# A nanobody on the helical face of a Salipiger STAS domain-containing protein

## The covered surface

The binder sits on a mostly helical face of the target, a STAS domain-containing protein from Salipiger. The middle of this face is greasy, built from valine, leucine and isoleucine side chains. Around it lie polar and charged groups: histidine, glutamine, lysine and arginine. The binder is a nanobody, a single antibody domain that reaches its target mainly through three loops, CDR1 to CDR3.

Target sequence: MTDVHFHALEPARNRNGEDALVPFLLGARHLPVTISARDVGRLDSHRLQILLVAQKQWASEGIAFQLTDANDTFRAGLERLGLAPDHFDKDPLQ

Starting nanobody: QVQLQESGGGLVQAGGSLRLSCAASGSLSSDVFVGWYRQAPGKQREFVAISLAELTTYAGSVKGRFTISRDNAKNTVYLQMNSLEPEDTAVYYCNVSTERDSYWGQGTQVTVSA

In silico complex, binder last:
């Protein structure tokens, strides 16, 4: 098992507004996580804010928070929401 | 299952303050996301504030004026709103997101008059 705490972001939140990202992050609290943005088709504000506050929380605890495989749609979503397109390219701990 | 009830909305003049409350029917642990969103007439619901444990993020338009907090002993999430502007007029919704599900309140109306 190469990425015990790994989650691939779904293309979008489902039509109920449900999102597997939250159960993953809460189940992996206090553990290093890797999140792939390879499949993102639409980055809504809620998922972005979850990622941002989680990144801050993991960093405050000294635990690795990595986002990988950011696609062009994900980066454009960051820019639309006021962030640099490379905001997640570096773990704040590294 | 968690049920959320917002209160504390109302009419206030620009420059004024309001404190919104969101009472949860079940226990709130430190390991849940809590947040506030708002929706003005004819617009999409937009992010206001979110918190996990001790960390928060805010929408740029409210940063420095609004503060999210919670009192887990009272199972309540708060939004302190200072220096209110007419553009803050909206229905404000509380959100709690857990490992099991995401829960939303029914909303409380905030109206800021010039």
């Amino acid at each position: 098992m190469t990425d015990v705490h790994f989650h691939a972001l779904e293309p979008a939140r489902n039509r109920n507004g449900e999102d597997a990202l939250v159960p993953f992050l809460l189940g992996a609290r206090h553990l290093p996580v890797t999140i792939s943005a390879r499949d993102v088709g639409r980055l809504d504000s809620h998922r972005l804010q979850i990622l941002l506050v989680a990144q801050k929380q993991w960093a405050s605890e000294g635990i690795a928070f990595q986002l990988t495989d950011a696609n062009d749609t994900f980066r454009a979503g960051l820019e639309r929401l006021g962030l640099a397109p490379d905001h997640f390219d570096k773990d704040p701990l590294q | 299952q968690v049920q959320l009830q917002e209160s504390g909305g109302g009419l206030v003049q620009a420059g004024g303050s309001l404190r919104l409350s969101c009472a949860a029917s079940g226990s709130l642990s430190s390991d849940v996301f809590v947040g506030w969103y708002r929706q003005a007439p004819g617009k999409q619901r937009e992010f206001v504030a979110i918190s996990l444990a001790e960390l928060t993020t805010y929408a740029g338009s409210v940063k420095g004026r609004f503060t999210i907090s919670r009192d887990n002993a009272k199972n309540t999430v708060y939004l302190q709103m200072n220096s209110l502007e007419p553009e803050d007029t909206a229905v404000y919704y509380c959100n709690v997101s857990t490992e099991r599900d995401s829960y939303w309140g029914q909303g409380t109306q905030v109206t800021v008059s010039a």

Numbering simply counts along each chain as shown, not by an antibody scheme. All structures and binding outcomes here are computed; none has been measured.

In the starting model, the binder's Phe33 (CDR1) packs against target Val22, Leu26, Ile50 and Val53. Binder Ile50 and Leu52 (CDR2) add to this greasy contact. At the edges, binder Asp31 forms a salt bridge with target Arg29, Thr57 hydrogen-bonds to target Gln49, and Glu99 (CDR3) lies against target Leu26 and hydrogen-bonds to the backbone of Gly27. The starting design is the first baseline.

## CDR1 and CDR2 on the helical patch

Trial 1 is L52F + A53S, two neighbours in CDR2. On the matter of L52F + A53S, binding is predicted to suffer badly, and the baseline stands. Leu52 packs on target Val53 and Gln57; Phe52 also reaches Leu26 and Arg29. Yet the binder shifts, Ile50 loses target Gln49 and Val53, and the Thr56 backbone loses its hydrogen bond to Lys56. The larger ring probably gains its contacts at its neighbours' expense, though Ser53 changed too.

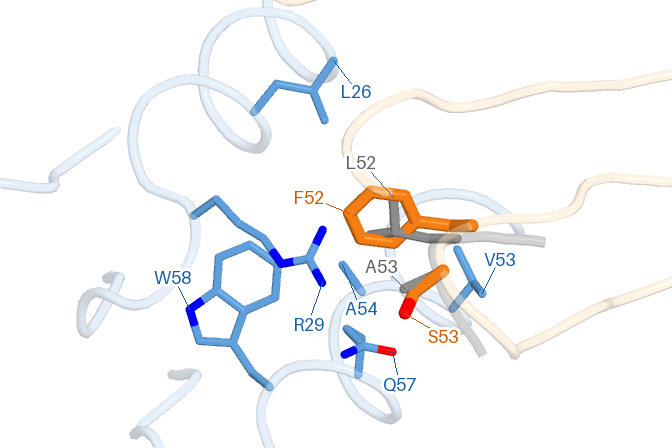
L52F + A53S, with the old side chains in gray, the new ones in orange and target residues including Leu26, Arg29, Val53 and Gln57 in blue. The close-ups each come from a single predicted structure, whose polar contacts are dashed; a bond that most other predictions lack is treated as absent in the text.

Trial 2 is F33I + E99D, one change in CDR1 and one in CDR3. F33I + E99D is predicted to weaken binding to the target greatly, so neither mutation is kept. Phe33 fills the greasy centre, while Glu99 touches target Leu26 and Gly27. The model finds no dependable placement for the variant, so its new contacts cannot be read. Isoleucine lacks the flat ring of phenylalanine and may fill the space less well; the share owed to the shorter Asp99 is unknown.

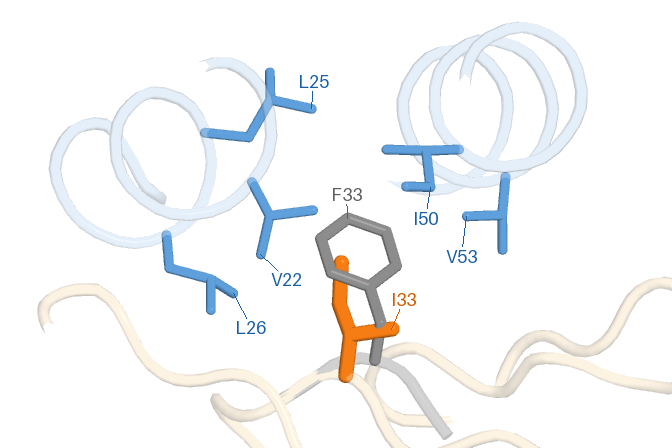
F33I beside target Val22, Leu25, Leu26, Ile50 and Val53.

Trial 3 is D31E + T57F. D31E + T57F, when placed in the baseline, is predicted to shift binding very unfavorably, and the baseline is unchanged. Asp31 holds target Arg29 by a salt bridge; Thr57 bonds to Gln49 and packs on Leu52, Val53 and Lys56. Again the variant has no reliable placement. Glutamate keeps the negative charge, so the bulk of Phe57 is a plausible culprit, but the pair does not prove it.

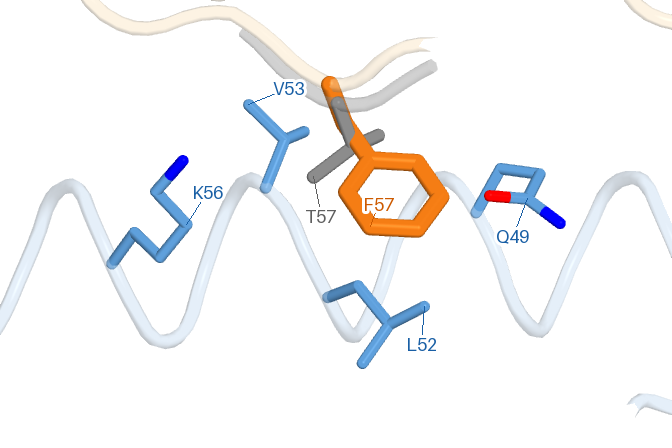
T57F beside target Gln49, Leu52, Val53 and Lys56.

Trial 4 is F33W, alone. Engagement of the target by the F33W variant is predicted to wane severely, and Phe33 stays. It packs on target Val22, Leu26, Ile50 and Val53, and the model cannot place the tryptophan variant with any certainty. Tryptophan is also aromatic but larger, so the likeliest problem is size.

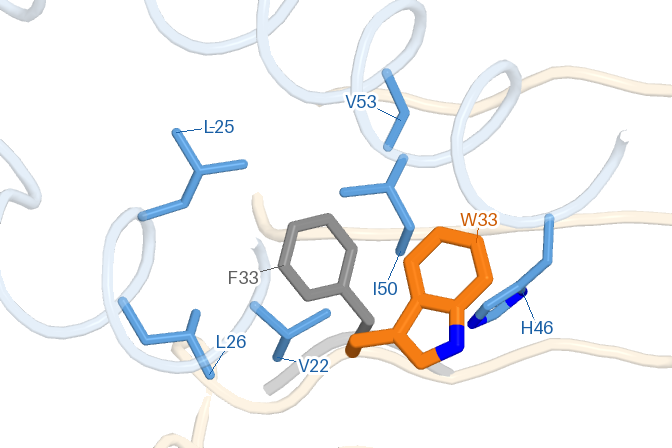
F33W laid onto the earlier design's pose, near target Val22, Leu26, His46, Ile50 and Val53.

## CDR3 near Val22 and CDR1 near Arg29

Trial 5 is N95K + S97M, both in CDR3. On the matter of N95K + S97M, binding is predicted to improve, and both mutations enter the baseline. Ser97 touches only target Val22, whereas Met97 packs on Val22, His46 and Ile50. Residue 95 grazes His46 before and after. The long, greasy methionine suits this patch and probably helps, but Lys95 was not tested apart from it.

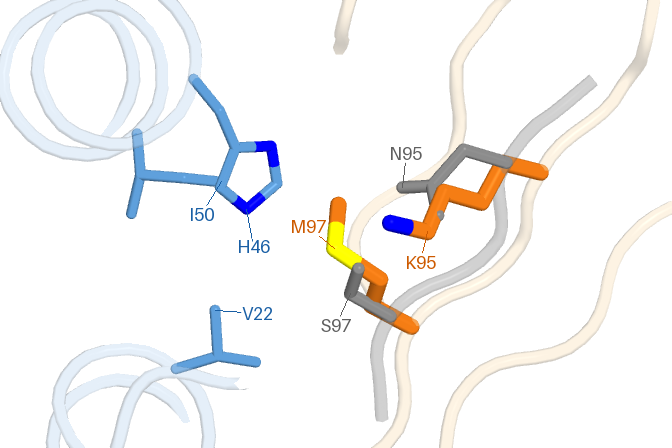
S97M + N95K beside target Val22, His46 and Ile50.

Trial 6 is D31N + L55K. D31N + L55K is predicted to weaken binding to the target greatly, and the baseline stands. Asp31 pairs with target Arg29, while Leu55 packs on Lys56, Gln57 and Ser60 and its backbone hydrogen-bonds to Gln57. The variant's placement is too uncertain to show what replaces these. Asparagine gives up the charge that Arg29 attracts, and Lys55 puts a positive charge near target Lys56; either could contribute.

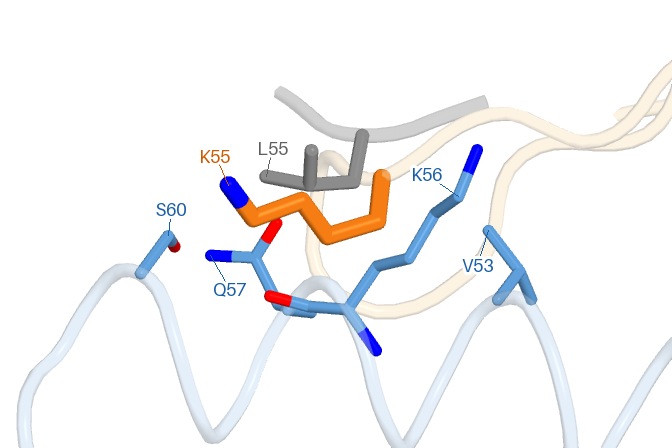
L55K laid onto the earlier design's pose, near target Val53, Lys56, Gln57 and Ser60.

Trial 7 is D31W + M97Y. D31W + M97Y, when placed in the baseline, is predicted to leave binding about where it was, and neither is adopted. Trp31 gives up the salt bridge but packs on target Leu26, Arg29, Gln57 and Trp58, and its side chain hydrogen-bonds to the backbone of Leu26. Tyr97 keeps Val22 and His46, adds a hydrogen bond to His46, and loses Ile50. Meanwhile the backbones of Glu54 and Leu55 lose their bonds to Gln57. Gains and losses seem to offset each other.

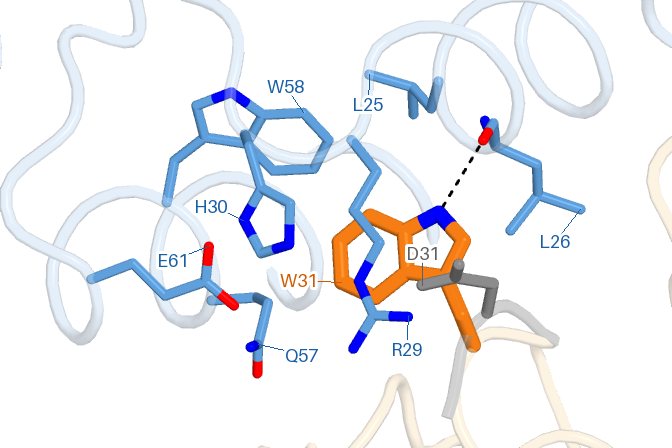
D31W among target Leu26, Arg29, Gln57, Trp58 and nearby residues.

Trial 8 is D31Y + T56F. Engagement of the target by the D31Y + T56F variant is predicted to wane severely, and the baseline stands. Tyr31 finds no lasting contact in place of the salt bridge to target Arg29. Phe56 only grazes Gln57 and Ser60, and the backbone hydrogen bond from residue 56 to Lys56 is gone. Two large rings that gain so little probably cannot repay those losses.

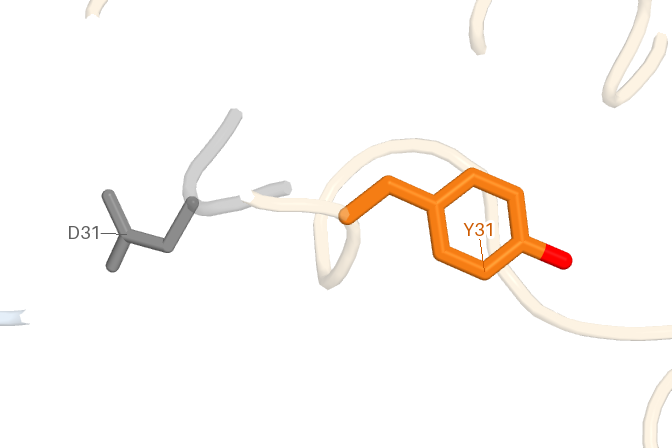
D31Y, with the old binder laid onto the new pose; no target residue is close enough to be drawn.

## Phe33 and its neighbours

Trial 9 is F33Y + T98S. On the matter of F33Y + T98S, binding is predicted to suffer badly, and both are dropped. Phe33 still packs on target Val22, Leu26, Ile50 and Val53, while Thr98 merely brushes Val22 and Leu26. No trustworthy placement emerges for the variant. Tyrosine keeps the ring but brings a polar hydroxyl to a greasy site, a likely cost, though T98S is not ruled out.

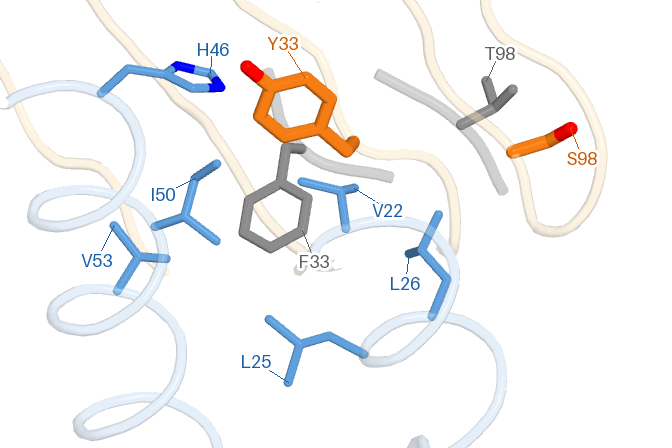
F33Y + T98S beside target Val22, Leu26, His46, Ile50 and Val53.

Trial 10 is F33I + S51Y. F33I + S51Y is predicted to weaken binding to the target greatly, and the baseline remains. Ser51 has only a glancing contact with target Val53, so tyrosine there adds much bulk beside the centre. With the variant's position unresolved, the contacts cannot separate that bulk from the loss of the Phe33 ring.

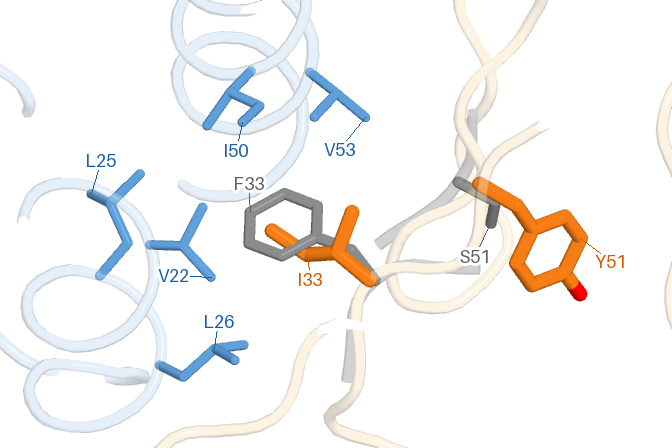
F33I + S51Y beside target Val22, Leu25, Leu26, Ile50 and Val53.

Trial 11 is S30G, in CDR1. S30G, when placed in the baseline, is predicted to leave binding essentially where it was, and Ser30 is retained. Serine just grazes target Arg29, and glycine, with no side chain, makes no steady contact. There was probably little here to lose.

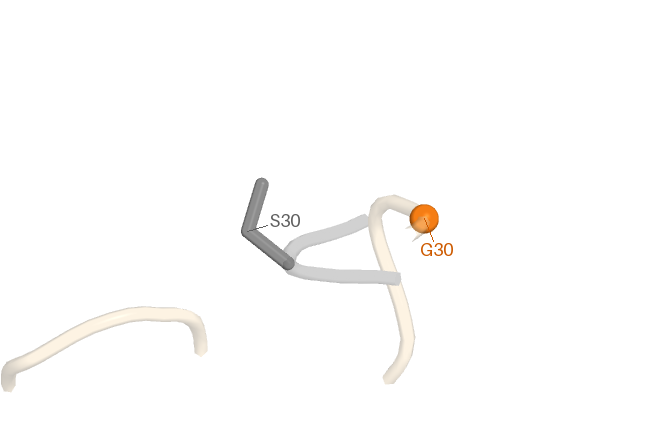
S30G, with the old binder laid onto the new pose; no target residue is close enough to be drawn.

Trial 12 is F33W + E54D. Engagement of the target by the F33W + E54D variant is predicted to wane severely, so neither is carried forward. Glu54 contributes a backbone hydrogen bond to target Gln57, and aspartate keeps its charge. The variant cannot be placed reliably. F33W fared just as poorly alone, so the oversized ring may be enough to explain the result; the effect of E54D stays open.

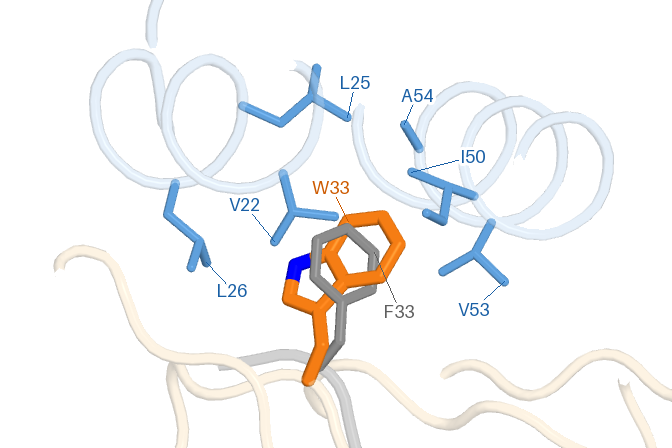
F33W beside target Val22, Leu26, Ile50, Val53 and Ala54.

Trial 13 is F33Y + T56I. On the matter of F33Y + T56I, binding is predicted to suffer badly, and the baseline stands. Thr56 holds target Lys56 through its backbone. Whether Ile56 keeps that bond is unknown, because the model gives no firm placement. The added hydroxyl at residue 33 is again a reasonable suspect, but not an isolated one.

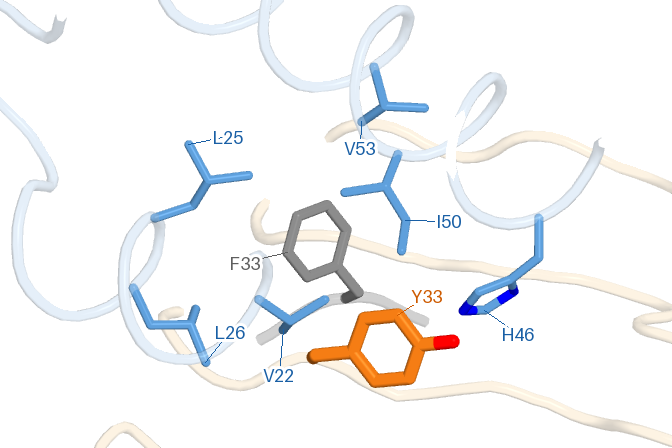
F33Y beside target Val22, Leu26, His46, Ile50 and Val53.

Trial 14 is F33V + S51I. F33V + S51I is predicted to weaken binding to the target greatly, and both are rejected. Valine is greasy but much smaller than phenylalanine, so it would probably underfill the space between target Val22, Leu26, Ile50 and Val53. The variant's own contacts remain unresolved, and Ile51 may add to the trouble.

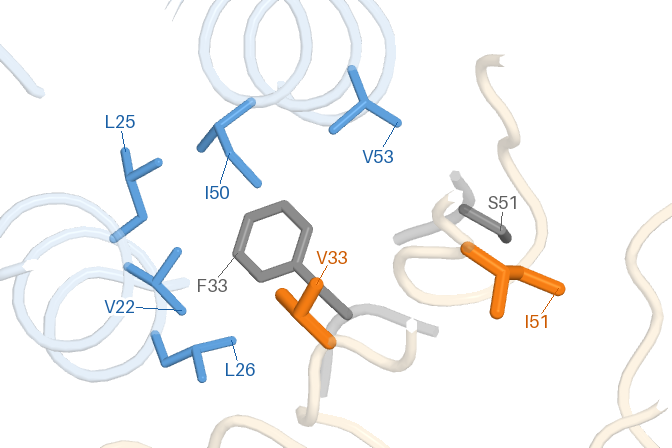
F33V + S51I beside target Val22, Leu25, Leu26, Ile50 and Val53.

## The CDR2 rim and the CDR3 tip

Trial 15 is T56V, alone. T56V, when placed in the baseline, is predicted to leave binding about where it was, and Thr56 stays. The backbone hydrogen bond to target Lys56 survives. Since that bond does not use the side chain, a swap between two similarly sized residues probably matters little.

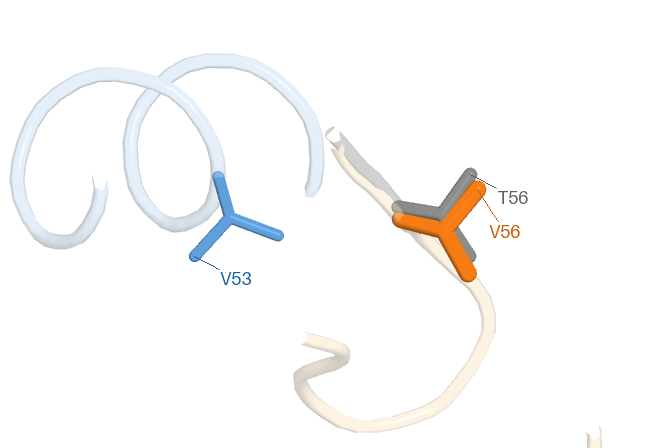
T56V near target Val53.

Trial 16 is T57V + E99R. Engagement of the target by the T57V + E99R variant is predicted to intensify, and both mutations join the baseline. Val57 loses the hydrogen bond to target Gln49 but still packs on Leu52, Val53 and Lys56. Glu99, which by now packs only on Pro23, becomes Arg99, which packs on Leu26 and Gly27. The longer arginine probably helps by reaching more surface, and valine suits its greasy neighbours, but the two are not separated.

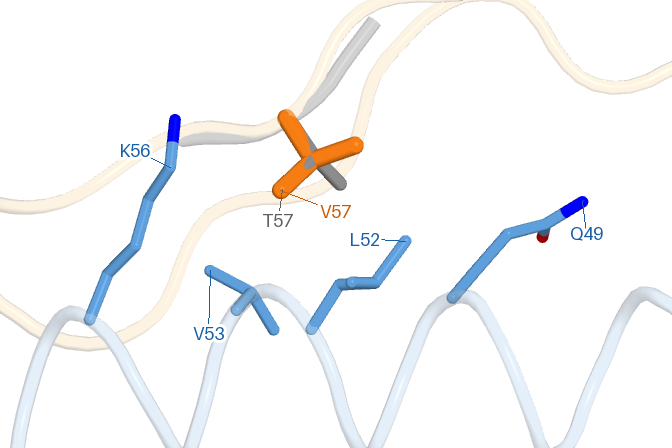
T57V beside target Gln49, Leu52, Val53 and Lys56.

Trial 17 is I50F, alone. On the matter of I50F, binding is predicted to suffer badly, and Ile50 is kept. In the baseline it packs on target Val53, close to the greasy centre. The phenylalanine variant has no dependable placement. Both side chains are greasy, so the larger ring is probably what fails to fit.

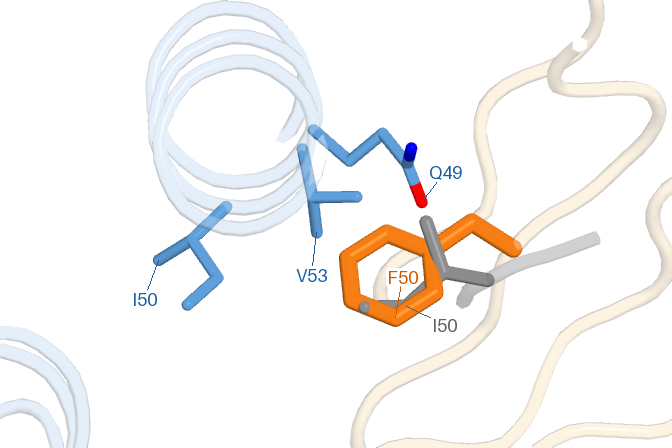
I50F beside target Gln49, Ile50 and Val53.

Trial 18 is L55A, alone. L55A is predicted to strengthen binding to the target, and it enters the baseline. Ala55 keeps its packing on target Lys56 and Gln57 and its backbone hydrogen bond to Gln57, losing only Ser60. Elsewhere, Phe33 gains Leu25, while Ser30 loses a backbone bond to Arg29. A small side chain may suit this polar rim better than a bulky greasy one.

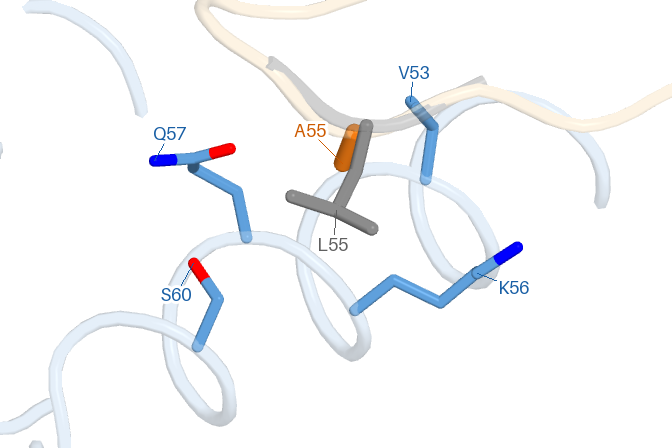
L55A beside target Val53, Lys56, Gln57 and Ser60.

Trial 19 is A53D + M97W. A53D + M97W, when placed in the baseline, is predicted to leave binding about where it was, and neither is adopted. Asp53 gains a salt bridge with target Arg29 but comes close to Glu61, which carries the same charge. Trp97 packs on Val22, His46 and Ile50 and hydrogen-bonds to His46. The repulsion may offset some of the gain, but the contacts do not fully explain the lack of improvement.

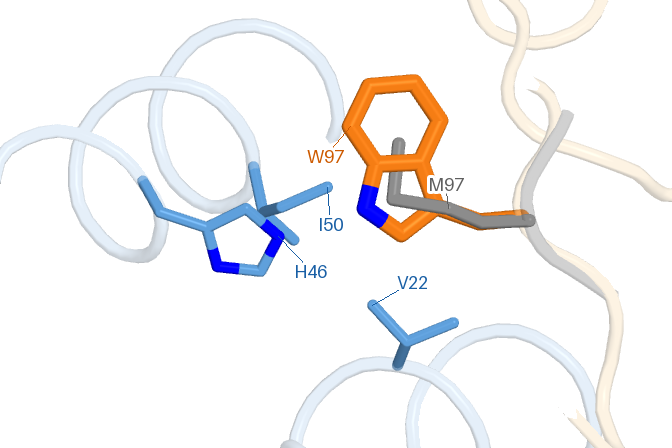
M97W beside target Val22, His46 and Ile50.

## What this surface wants

The best design is the baseline from trial 18, carrying N95K, S97M, T57V, E99R and L55A. It is predicted to bind far better than the starting nanobody, with a confidently modelled interface.

Final nanobody: QVQLQESGGGLVQAGGSLRLSCAASGSLSSDVFVGWYRQAPGKQREFVAISLAEATVYAGSVKGRFTISRDNAKNTVYLQMNSLEPEDTAVYYCKVMTRRDSYWGQGTQVTVSA

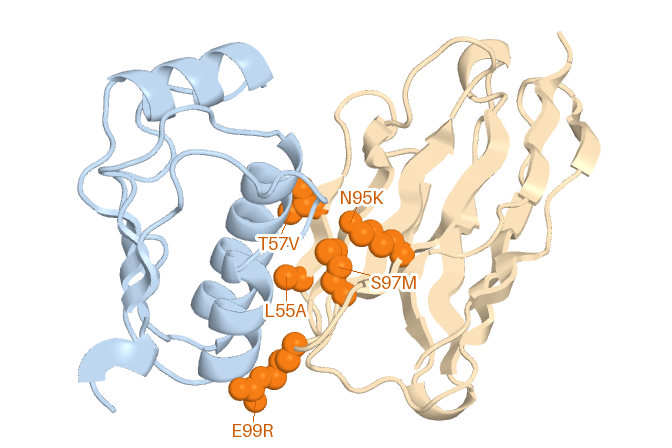
The whole final complex, with the target in pale blue, the binder in pale orange and the side chains that differ from the start as orange spheres.

The predictions favor phenylalanine at binder position 33, at the heart of the interface against target Val22, Leu25, Leu26, Ile50 and Val53. Tryptophan fails there alone; isoleucine, valine and tyrosine fail only in pairs, but consistently. Beside it, position 50 favors isoleucine over phenylalanine. Leucine at 52 is the safer choice, since phenylalanine was tried only together with A53S.

Around the rim, compact side chains do well. Alanine at 55 is favored by a clean single test, and at 56 valine is as good as threonine. Valine at 57 belongs to an improving pair, phenylalanine to a failing one. Position 31 favors aspartate facing target Arg29; tryptophan is tolerated alongside M97Y, while glutamate, asparagine and tyrosine appear only in failing pairs.

In CDR3, methionine at 97 suits the patch around target Val22, and arginine at 99 reaches Leu26 and Gly27, though each arrived with a partner. Larger aromatics at 97 bring no predicted gain in the pairs tried. Above all, the predictions advise against disturbing Phe33 or crowding the CDR2 residues beside it: a new contact helps little if it displaces the greasy core.